An arginine projecting from an alanine-rich helix was the most distinctive residue of the site on the target, an XRE family transcriptional regulator. The starting design, a 94-residue helical minibinder, surrounded it and extended across a hydrophobic patch to a group of strands and loops. All effects on binding were estimated from computed structures, and none was tested experimentally.

Target sequence: MSTADEGPRPAGSAATGSDRRPAGTAAADRDRRRTSSAAAAAGAQIQRLRRQRGMSQAELARRTGLSKATLSQLEAGMGNPTIDTLDAVAVALAVPLTDLLTRAGDPGVVHLPATAAAGDGPTRELLRRISGGHSLEIWRLRLPPETAVDGVPHAPGTTEHLLLASGHLVAGPADDPRGLEPGDMLAFAGDAPHCYRTGDLPADVTVVIASPVAG

Starting binder sequence: SEVEKLYEEVESKIEYDEANADMARLAMKIMKQMVTARYPNLEVIAEIFEKGKKPVQDFLDKIDEAGDDFNEETIRDLLEEFLNDLSLVMFQYI

In silico complex, binder last:
């Protein structure tokens, strides 16, 4: 039989029967809807952060390579941006992508009920993340007796602040650790080797990790 | 870069269906940004990326559980839970 010239077709151009629905078509629609929901969650926050920086929509659009119309739609919670587009906006606003996507704003009154320690090992609780450029995290660290933790140097400019609520703690720079009594505060460079150690008493300590705001 | 190579290795191990492709990419990008913003050491980054697979996977599983009732509040709630879980992994490296 004579051969028809059936060169390759671009992806997505082949005709298929009406009863053949690739699983990817329904999944792709769901994927788009989930991304659109994330973008909608970001819109008001993008506008808020832009205004806080005294930046016009035109200026943000220019920095991100978006048209002003596209940015206006994005701020209104509309459009179909990619994750890379949202990231480019975050970079232009000098905030982490998470600041666009999570609830941030006036802190109001926050009350976190105390929780019991879980098990015999260290218990770590994140008490607060202060958004708007991710500069602070506040943690509760409870260390059992006879525990030693070698701190891992963080990014340049990171500082740590320890407020000891109970027990005794030796902590700080690995080459100059300090003993803390309840009520003491110690601040040190978190971007160099550091340590935390308990003796015969457990320690209940608040750790504030402060990082420079960076893109 | 070396960070990109580590990221790509971990990304290849995340299990998700096509309906979660963008959410998986979002979670992975968030993890990369948070970890590299906090830690300069590549060995530490690699360990945290490996342990962070579980928070990423849990996030994607919960998105699947939400089904078609997915909205702005759903994504905000799940992302905050993901961020908290990832923060707990990272804090092991205080």
């Amino acid at each position: 039989m004579s051969t028809a010239d059936e060169g390759p077709r671009p992806a997505g151009s082949a005709a298929t029967g009406s009863d053949r629905r690739p699983a990817g078509t329904a999944a792709a629609d769901r994927d788009r809807r989930r991304t659109s929901s994330a973008a909608a969650a970001a819109g008001a926050q993008i506008q808020r952060l832009r205004r806080q920086r005294g930046m016009s929509q035109a200026e943000l659009a220019r920095r991100t390579g978006l048209s002003k119309a596209t940015l206006s739609q994005l701020e209104a919670g509309m459009g179909n941006p990619t994750i890379d587009t949202l990231d480019a906006v975050a970079v232009a606003l000098a905030v982490p992508l998470t600041d666009l996507l999570t609830r941030a704003g006036d802190p109001g009154v926050v009350h976190l009920p105390a929780t019991a320690a879980a098990g015999d090992g260290p218990t770590r609780e994140l008490l607060r993340r202060i958004s708007g450029g991710h500069s602070l995290e506040i943690w509760r660290l409870r260390l059992p007796p006879e525990t030693a933790v070698d701190g891992v140097p963080h990014a340049p400019g990171t500082t740590e602040h320890l407020l000891l609520a109970s027990g005794h703690l030796v902590a700080g720079p690995a080459d100059d650790p300090r003993g803390l009594e309840p009520g003491d505060m110690l601040a040190f460079a978190g971007d160099a080797p550091h340590c935390y150690r308990t003796g015969d008493l457990p320690a209940d300590v608040t750790v504030v990790i402060a990082s420079p705001v960076a893109g | 870069s070396e960070v990109e190579k580590l990221y790509e290795e971990v990304e290849s191990k995340i299990e998700y269906d096509e309906a979660n492709a963008d959410m998986a990419r979002l979670a992975m990008k968030i993890m990369k940004q948070m970890v590299t913003a906090r830690y300069p050491n590549l060995e530490v980054i690699a360990e945290i990326f490996e342990k962070g697979k579980k928070p990423v996977q849990d996030f994607l599983d919960k998105i699947d559980e939400a089904g078609d009732d997915f909205n702005e509040e759903t994504i905000r709630d799940l992302l905050e839970e993901f961020l908290n879980d990832l923060s707990l992994v990272m804090f092991q490296y205080i």

The first candidate carried p.Ile75Phe in binder helix 4, where isoleucine had touched target Ala38. It was expected to be a stronger binder than the start and became the current lead. Phenylalanine kept that contact and reached target Ala41 and Leu101, suggesting that the ring filled space left by the small alanines.

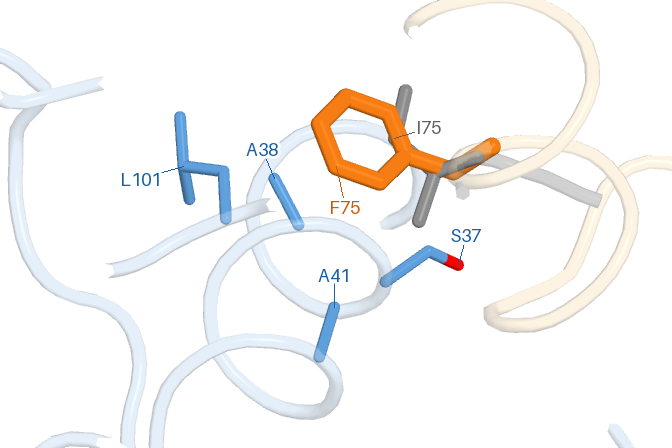
The p.Ile75Phe site, with the old side chain gray, the new one orange, and target Ser37, Ala38, Ala41 and Leu101 blue. Only one of the repeated predictions is pictured each time, with dashes for its possible hydrogen bonds; the text counts only contacts that most of the models share.

In the same helix, p.Leu79Trp and p.Tyr93Met replaced a leucine lying against target Leu101 and Thr102 and a tyrosine against target Val152. A weaker binder was expected, and both were discarded. Tryptophan retained only Leu101, and methionine found no steady partner. Either crowding by the indole or loss of the tyrosine contact could have been responsible.

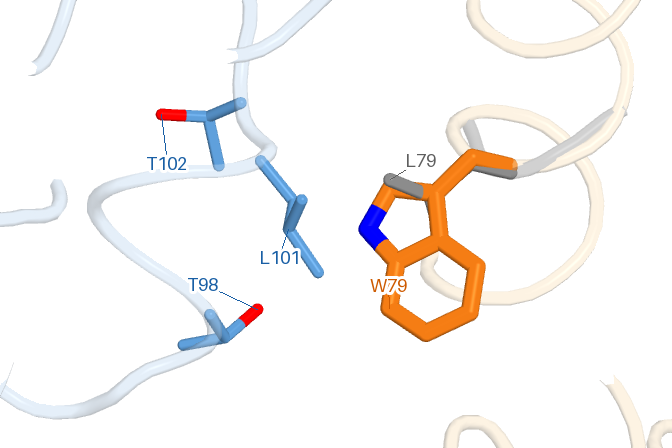
The p.Leu79Trp substitution beside target Thr98, Leu101 and Thr102.

Substitution p.Arg76Tyr removed a helix 4 arginine that hydrogen-bonded to the backbone of target Ala41 and lay against the like-charged target Arg103. Predicted binding was about the same, so the lead stood. Tyrosine preserved the hydrogen bond and added contacts with target Leu101 and Thr102, but neither these nor removal of the charge brought an evident benefit.

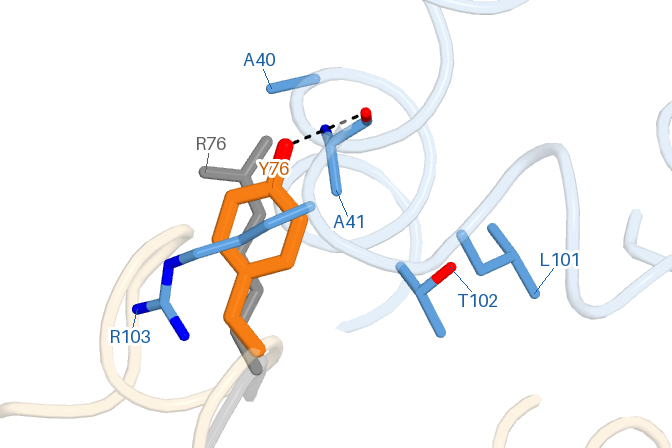
The p.Arg76Tyr substitution among target Ala41, Leu101, Thr102 and Arg103.

In binder helix 2, p.Arg25Leu replaced an arginine that only grazed target Asp84 in the current lead. This candidate was expected to be a stronger binder and took over as lead. Leucine settled against target Ile83, probably exchanging a marginal polar interaction for useful hydrophobic burial.

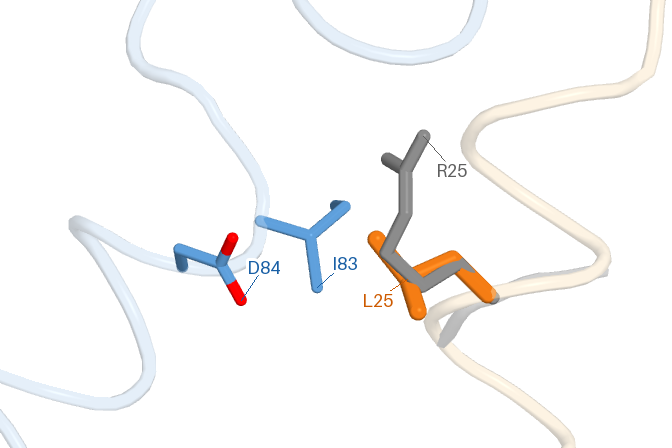
The p.Arg25Leu substitution beside target Ile83 and Asp84.

The pair p.Phe70Ile and p.Asn71His altered the loop before helix 4, where phenylalanine rested on target Arg34, the prominent arginine, and Ser37, while asparagine scarcely reached Ser37. Little change in binding was expected, and neither was kept. Isoleucine made a backbone hydrogen bond with Ser37, and histidine had no persistent contact. New interactions of binder Gly67 and Asp68 with Arg34 may have offset the missing ring.

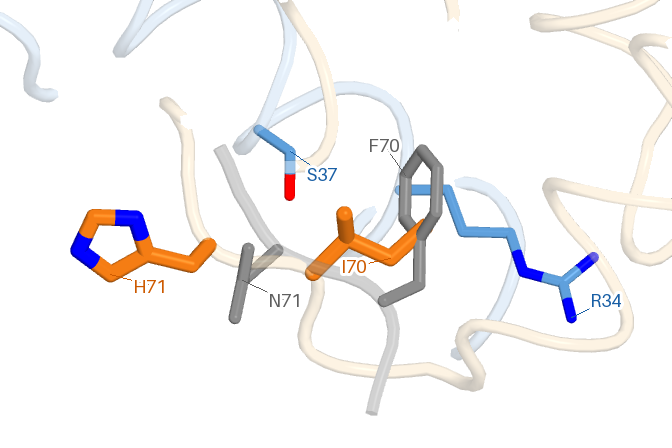
The p.Phe70Ile and p.Asn71His substitutions near target Arg34 and Ser37.

With p.Arg76Gln, the binder arginine beside target Ala41 and Arg103 became a neutral amide. The candidate was expected to bind much like the current lead and was set aside. Glutamine touched both residues but lost the hydrogen bond to Ala41, implying that the bond and the charge repulsion were either minor or mutually offsetting.

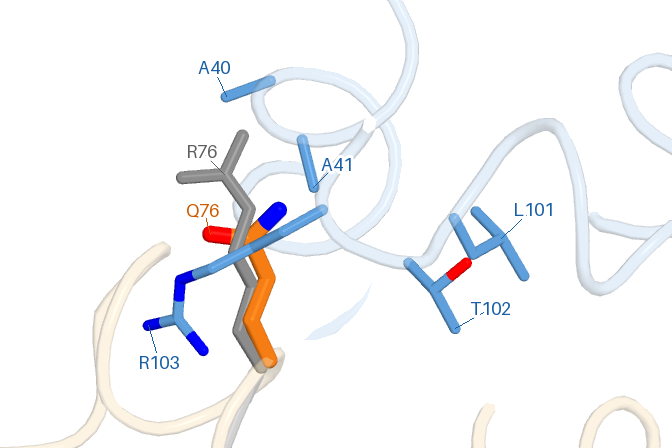
The p.Arg76Gln substitution near target Ala41 and Arg103.

Another candidate combined p.Phe70Lys, at the loop contact with target Arg34 and Ser37, with p.Glu72Val, where helix 4 met target Ala40 and Ala41. Expected binding hardly moved, leaving the lead in place. Lysine gave up the ring's contacts and put a positive charge near Arg34, while valine still covered both alanines. The contacts did not explain why this was tolerated.

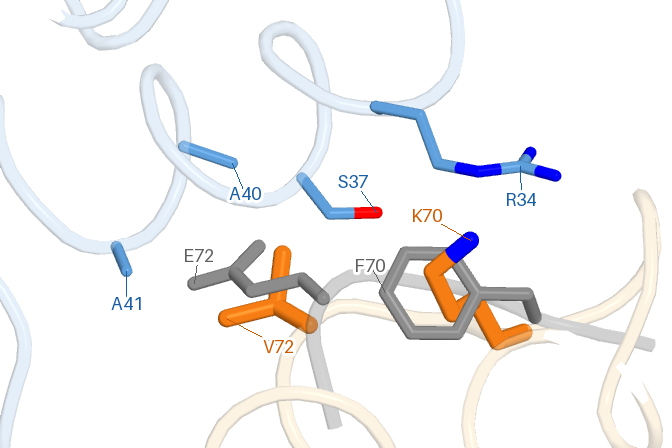
The p.Phe70Lys and p.Glu72Val substitutions along target Arg34, Ser37, Ala40 and Ala41.

Substitutions p.Lys29Gln and p.Phe70Leu replaced a helix 2 lysine, which touched target Ile83 and formed salt bridges with Asp84 and Asp87, and the phenylalanine on target Arg34 and Ser37. The result was expected to be a far weaker binder and was dropped. Leucine preserved the loop contacts, whereas glutamine lost the lysine's partners and only brushed target Leu97. This pointed to binder position 29, although the pairing left the attribution uncertain.

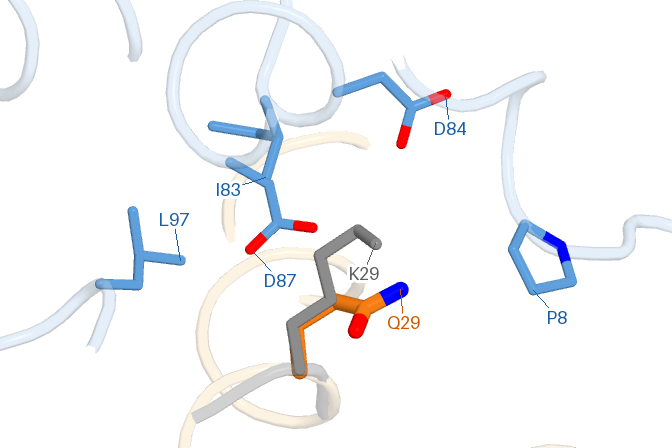
The p.Lys29Gln substitution near target Ile83, Asp84, Asp87 and Leu97.

The same lysine, with its Ile83 contact and salt bridges, was changed alone by p.Lys29Met. Neither a stronger nor a weaker binder was expected, and lysine stayed. Methionine lay against target Ile83 and Asp87, suggesting that a long side chain covering this surface could compensate for the missing charge.

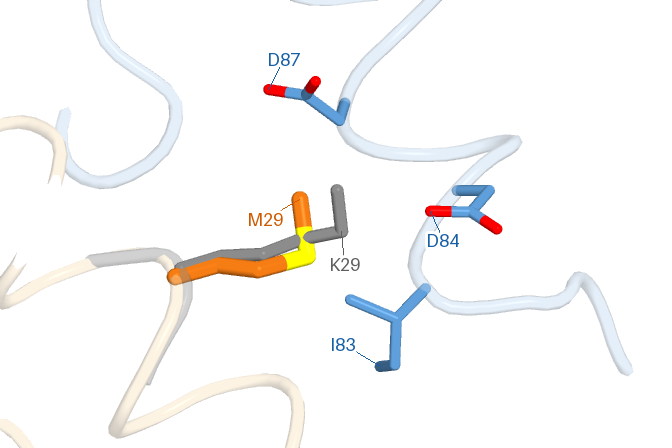
The p.Lys29Met substitution beside target Ile83, Asp84 and Asp87.

Substitution p.Phe70Tyr added a hydroxyl to the binder ring resting on target Arg34 and Ser37. Predicted binding remained comparable, and the lead was retained. Tyrosine had the same partners, so its hydroxyl apparently contributed little.

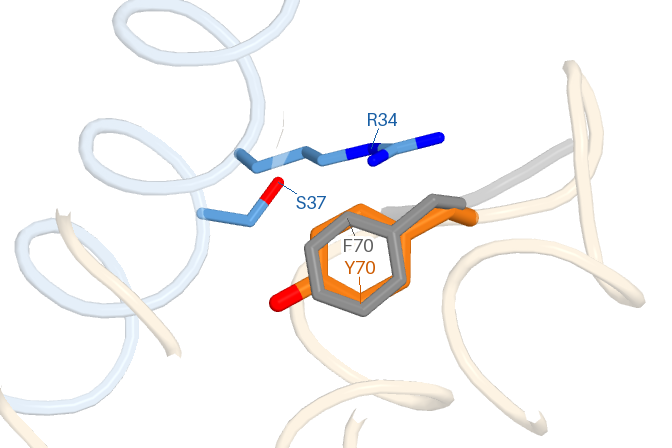
The p.Phe70Tyr substitution against target Arg34 and Ser37.

In helix 2, p.Asp22Asn accompanied p.Leu26Ser. The aspartate had touched target Ile83 and hydrogen-bonded to Thr35 close to the like-charged Asp31, while the leucine sat among target Ile83, Leu97 and Leu101. A far weaker binder was expected, and the pair was rejected. Asparagine hydrogen-bonded to Asp31 and Thr35, but serine reached only Ile83, which binder Leu25 no longer touched. Uncovering the hydrophobic patch was the likelier cause, though it was not isolated.

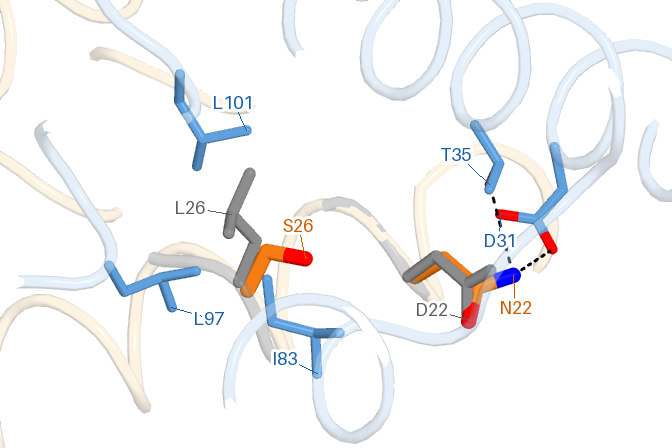
The p.Asp22Asn and p.Leu26Ser substitutions with target Asp31, Thr35, Ile83, Leu97 and Leu101.

Helix 4 received p.Phe75Tyr, at the ring contacting target Ala38, Ala41 and Leu101, and p.Gln92Tyr, at a glutamine just within reach of target Arg124. This candidate was expected to be a much weaker binder and was not kept. Its placement on the target was too uncertain to assign contacts. Burying a hydroxyl in a nonpolar pocket was a plausible penalty, but a role for binder Tyr92 could not be excluded.

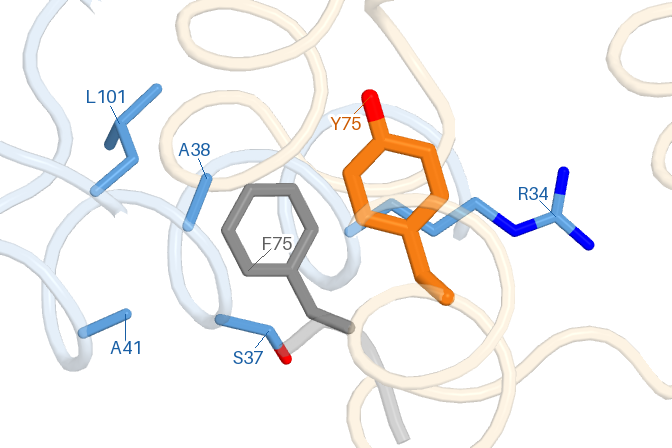
The p.Phe75Tyr variant laid onto the current lead's pose, near target Ala38, Ala41 and Leu101.

Near the binder's C terminus, p.Tyr93Phe removed the hydroxyl from a ring touching target Val152. Binding was expected to be essentially unchanged, so tyrosine remained. Phenylalanine maintained the contact, which presumably depended on the ring.

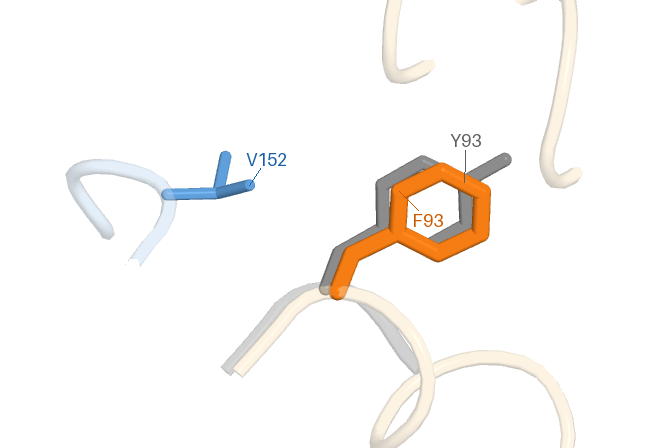
The p.Tyr93Phe substitution beside target Val152.

Substitution p.Met23Phe replaced a helix 2 methionine lying along target Arg34. It was expected to give a weaker binder and was discarded. Phenylalanine still met Arg34, but binder Glu18 and Ala19 lost contact with target Ala27, and the backbone hydrogen bond between Ala19 and Arg34 disappeared. The rigid ring may have displaced this loop, although the same losses had been tolerated in the Lys70 candidate.

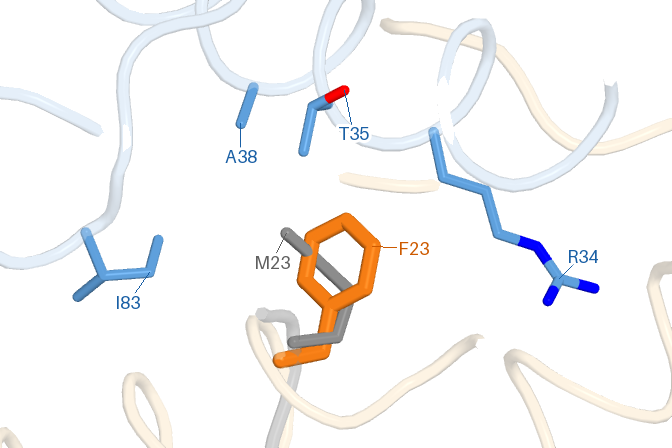
The p.Met23Phe substitution among target Arg34, Thr35, Ala38 and Ile83.

The combination of p.Asp22Tyr and p.Glu72Ile changed the aspartate beside target Asp31, Thr35 and Ile83 and the glutamate over target Ala40 and Ala41. Expected binding stayed level with the current lead, which was kept. Isoleucine retained the alanine contacts, and tyrosine reached target Thr82 and hydrogen-bonded to the Pro81 backbone. Those gains were perhaps cancelled as binder Leu25 and Leu26 lost target Ile83 and Leu97, respectively.

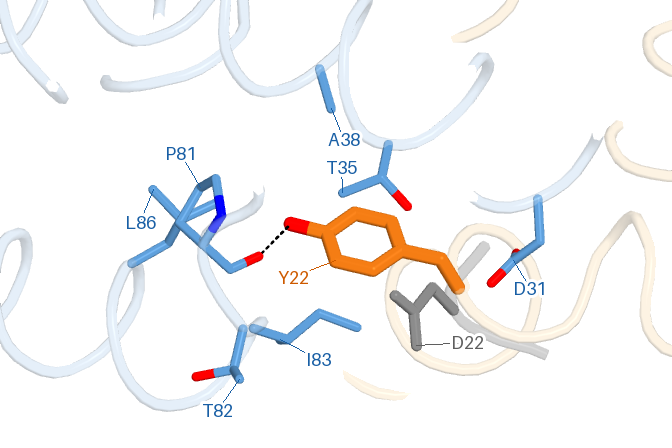
The p.Asp22Tyr substitution near target Asp31, Thr35, Pro81, Thr82 and Ile83.

Substitutions p.Glu18Gln and p.Ile94Thr altered a loop glutamate touching target Ala27 and the terminal isoleucine, which met target Tyr196 and made backbone hydrogen bonds with His154 and His194. A stronger binder was expected, and both entered the lead. Glutamine kept Ala27, while threonine lay against target His154 and Ile209 and retained the His194 bond. Binder Tyr93 gained a main-chain hydrogen bond with target Val152, so a smaller terminal residue may have seated the tail better, though neither substitution was assessed alone.

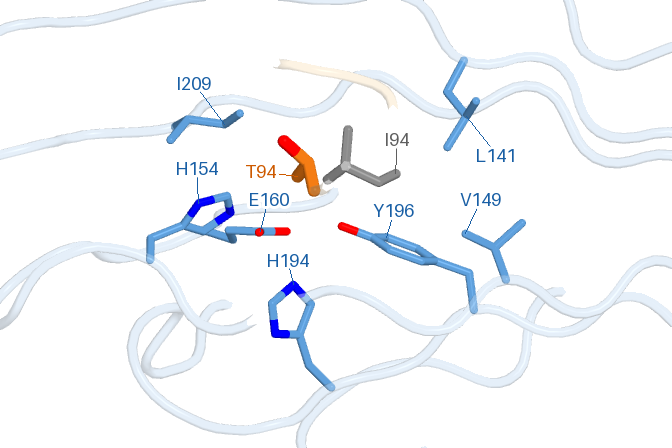
The p.Ile94Thr substitution among target His154, His194, Tyr196 and Ile209.

Next, p.Arg76Trp replaced the arginine beside target Ala41 and Arg103, and p.Thr94Tyr replaced the threonine contacting target His154, His194 and Ile209. The candidate was expected to be a far weaker binder, and the lead held. Tryptophan kept both neighbors without the Ala41 hydrogen bond. Tyrosine reached target Arg124, Leu141, Val149 and Tyr196, while binder Phe91 lost target Val207. These contacts did not readily explain the decline, but earlier tolerance at position 76 made terminal bulk the likelier cause.

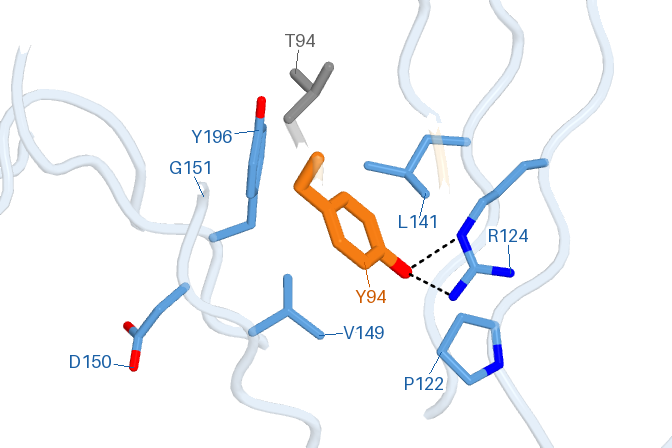
The p.Thr94Tyr substitution among target Arg124, Leu141, Val149 and Tyr196.

The pair p.Asp22Ser and p.Tyr39Thr changed the aspartate beside target Asp31, Thr35 and Ile83 and a loop tyrosine resting on target Val152 and His154. It was expected to yield a stronger binder and was carried forward. Serine hydrogen-bonded to Asp31 and Thr35, binder Ala21 gained a backbone hydrogen bond with Asp31, and threonine only skimmed target Pro153 and Ala155. Replacing charge repulsion with a hydrogen bond plausibly helped, a benefit that p.Leu26Ser could have masked in the Asn22 candidate, but the two substitutions were not separated.

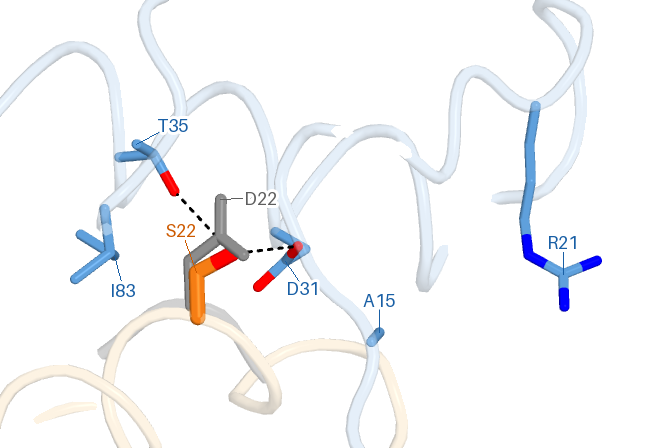
The p.Asp22Ser substitution beside target Asp31, Thr35 and Ile83.

The best design overall combined p.Glu18Gln, p.Asp22Ser, p.Arg25Leu, p.Tyr39Thr, p.Ile75Phe and p.Ile94Thr. It was expected to be a far stronger binder than the start, and its interface was modeled with confidence.

Final binder sequence: SEVEKLYEEVESKIEYDQANASMALLAMKIMKQMVTARTPNLEVIAEIFEKGKKPVQDFLDKIDEAGDDFNEETFRDLLEEFLNDLSLVMFQYT

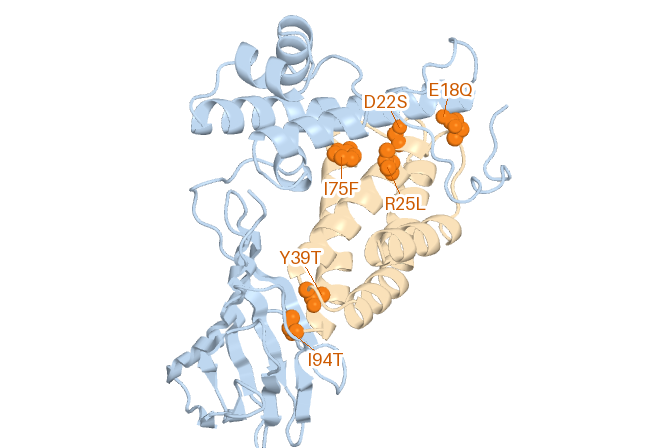
The final complex, with the target pale blue, the binder pale orange, and side chains that differ from the start as orange spheres.

Taken together, the predictions favored nonpolar coverage of target Ala38, Ala41, Ile83, Leu97 and Leu101, supplied by binder Phe75, Leu25 and Leu26, with a long lysine or methionine at position 29. Around target Asp31 and Arg34, they favored a small, neutral hydrogen-bonding residue at binder position 22 and methionine over phenylalanine at 23. At the strands and loops, the preferred design placed an aromatic ring at 93 against target Val152 and a compact threonine at 94. Binder Arg38, Asp64 and Phe91 also engaged target Glu137, Arg34 and Trp139, respectively, but were never varied, while positions 70, 72 and 76 accepted several side chains without predicted gain. On the less certain evidence of paired substitutions, the predictions disfavored serine at 26, glutamine at 29, a ring hydroxyl at 75, methionine at 93, and bulky aromatics at 79 or 94.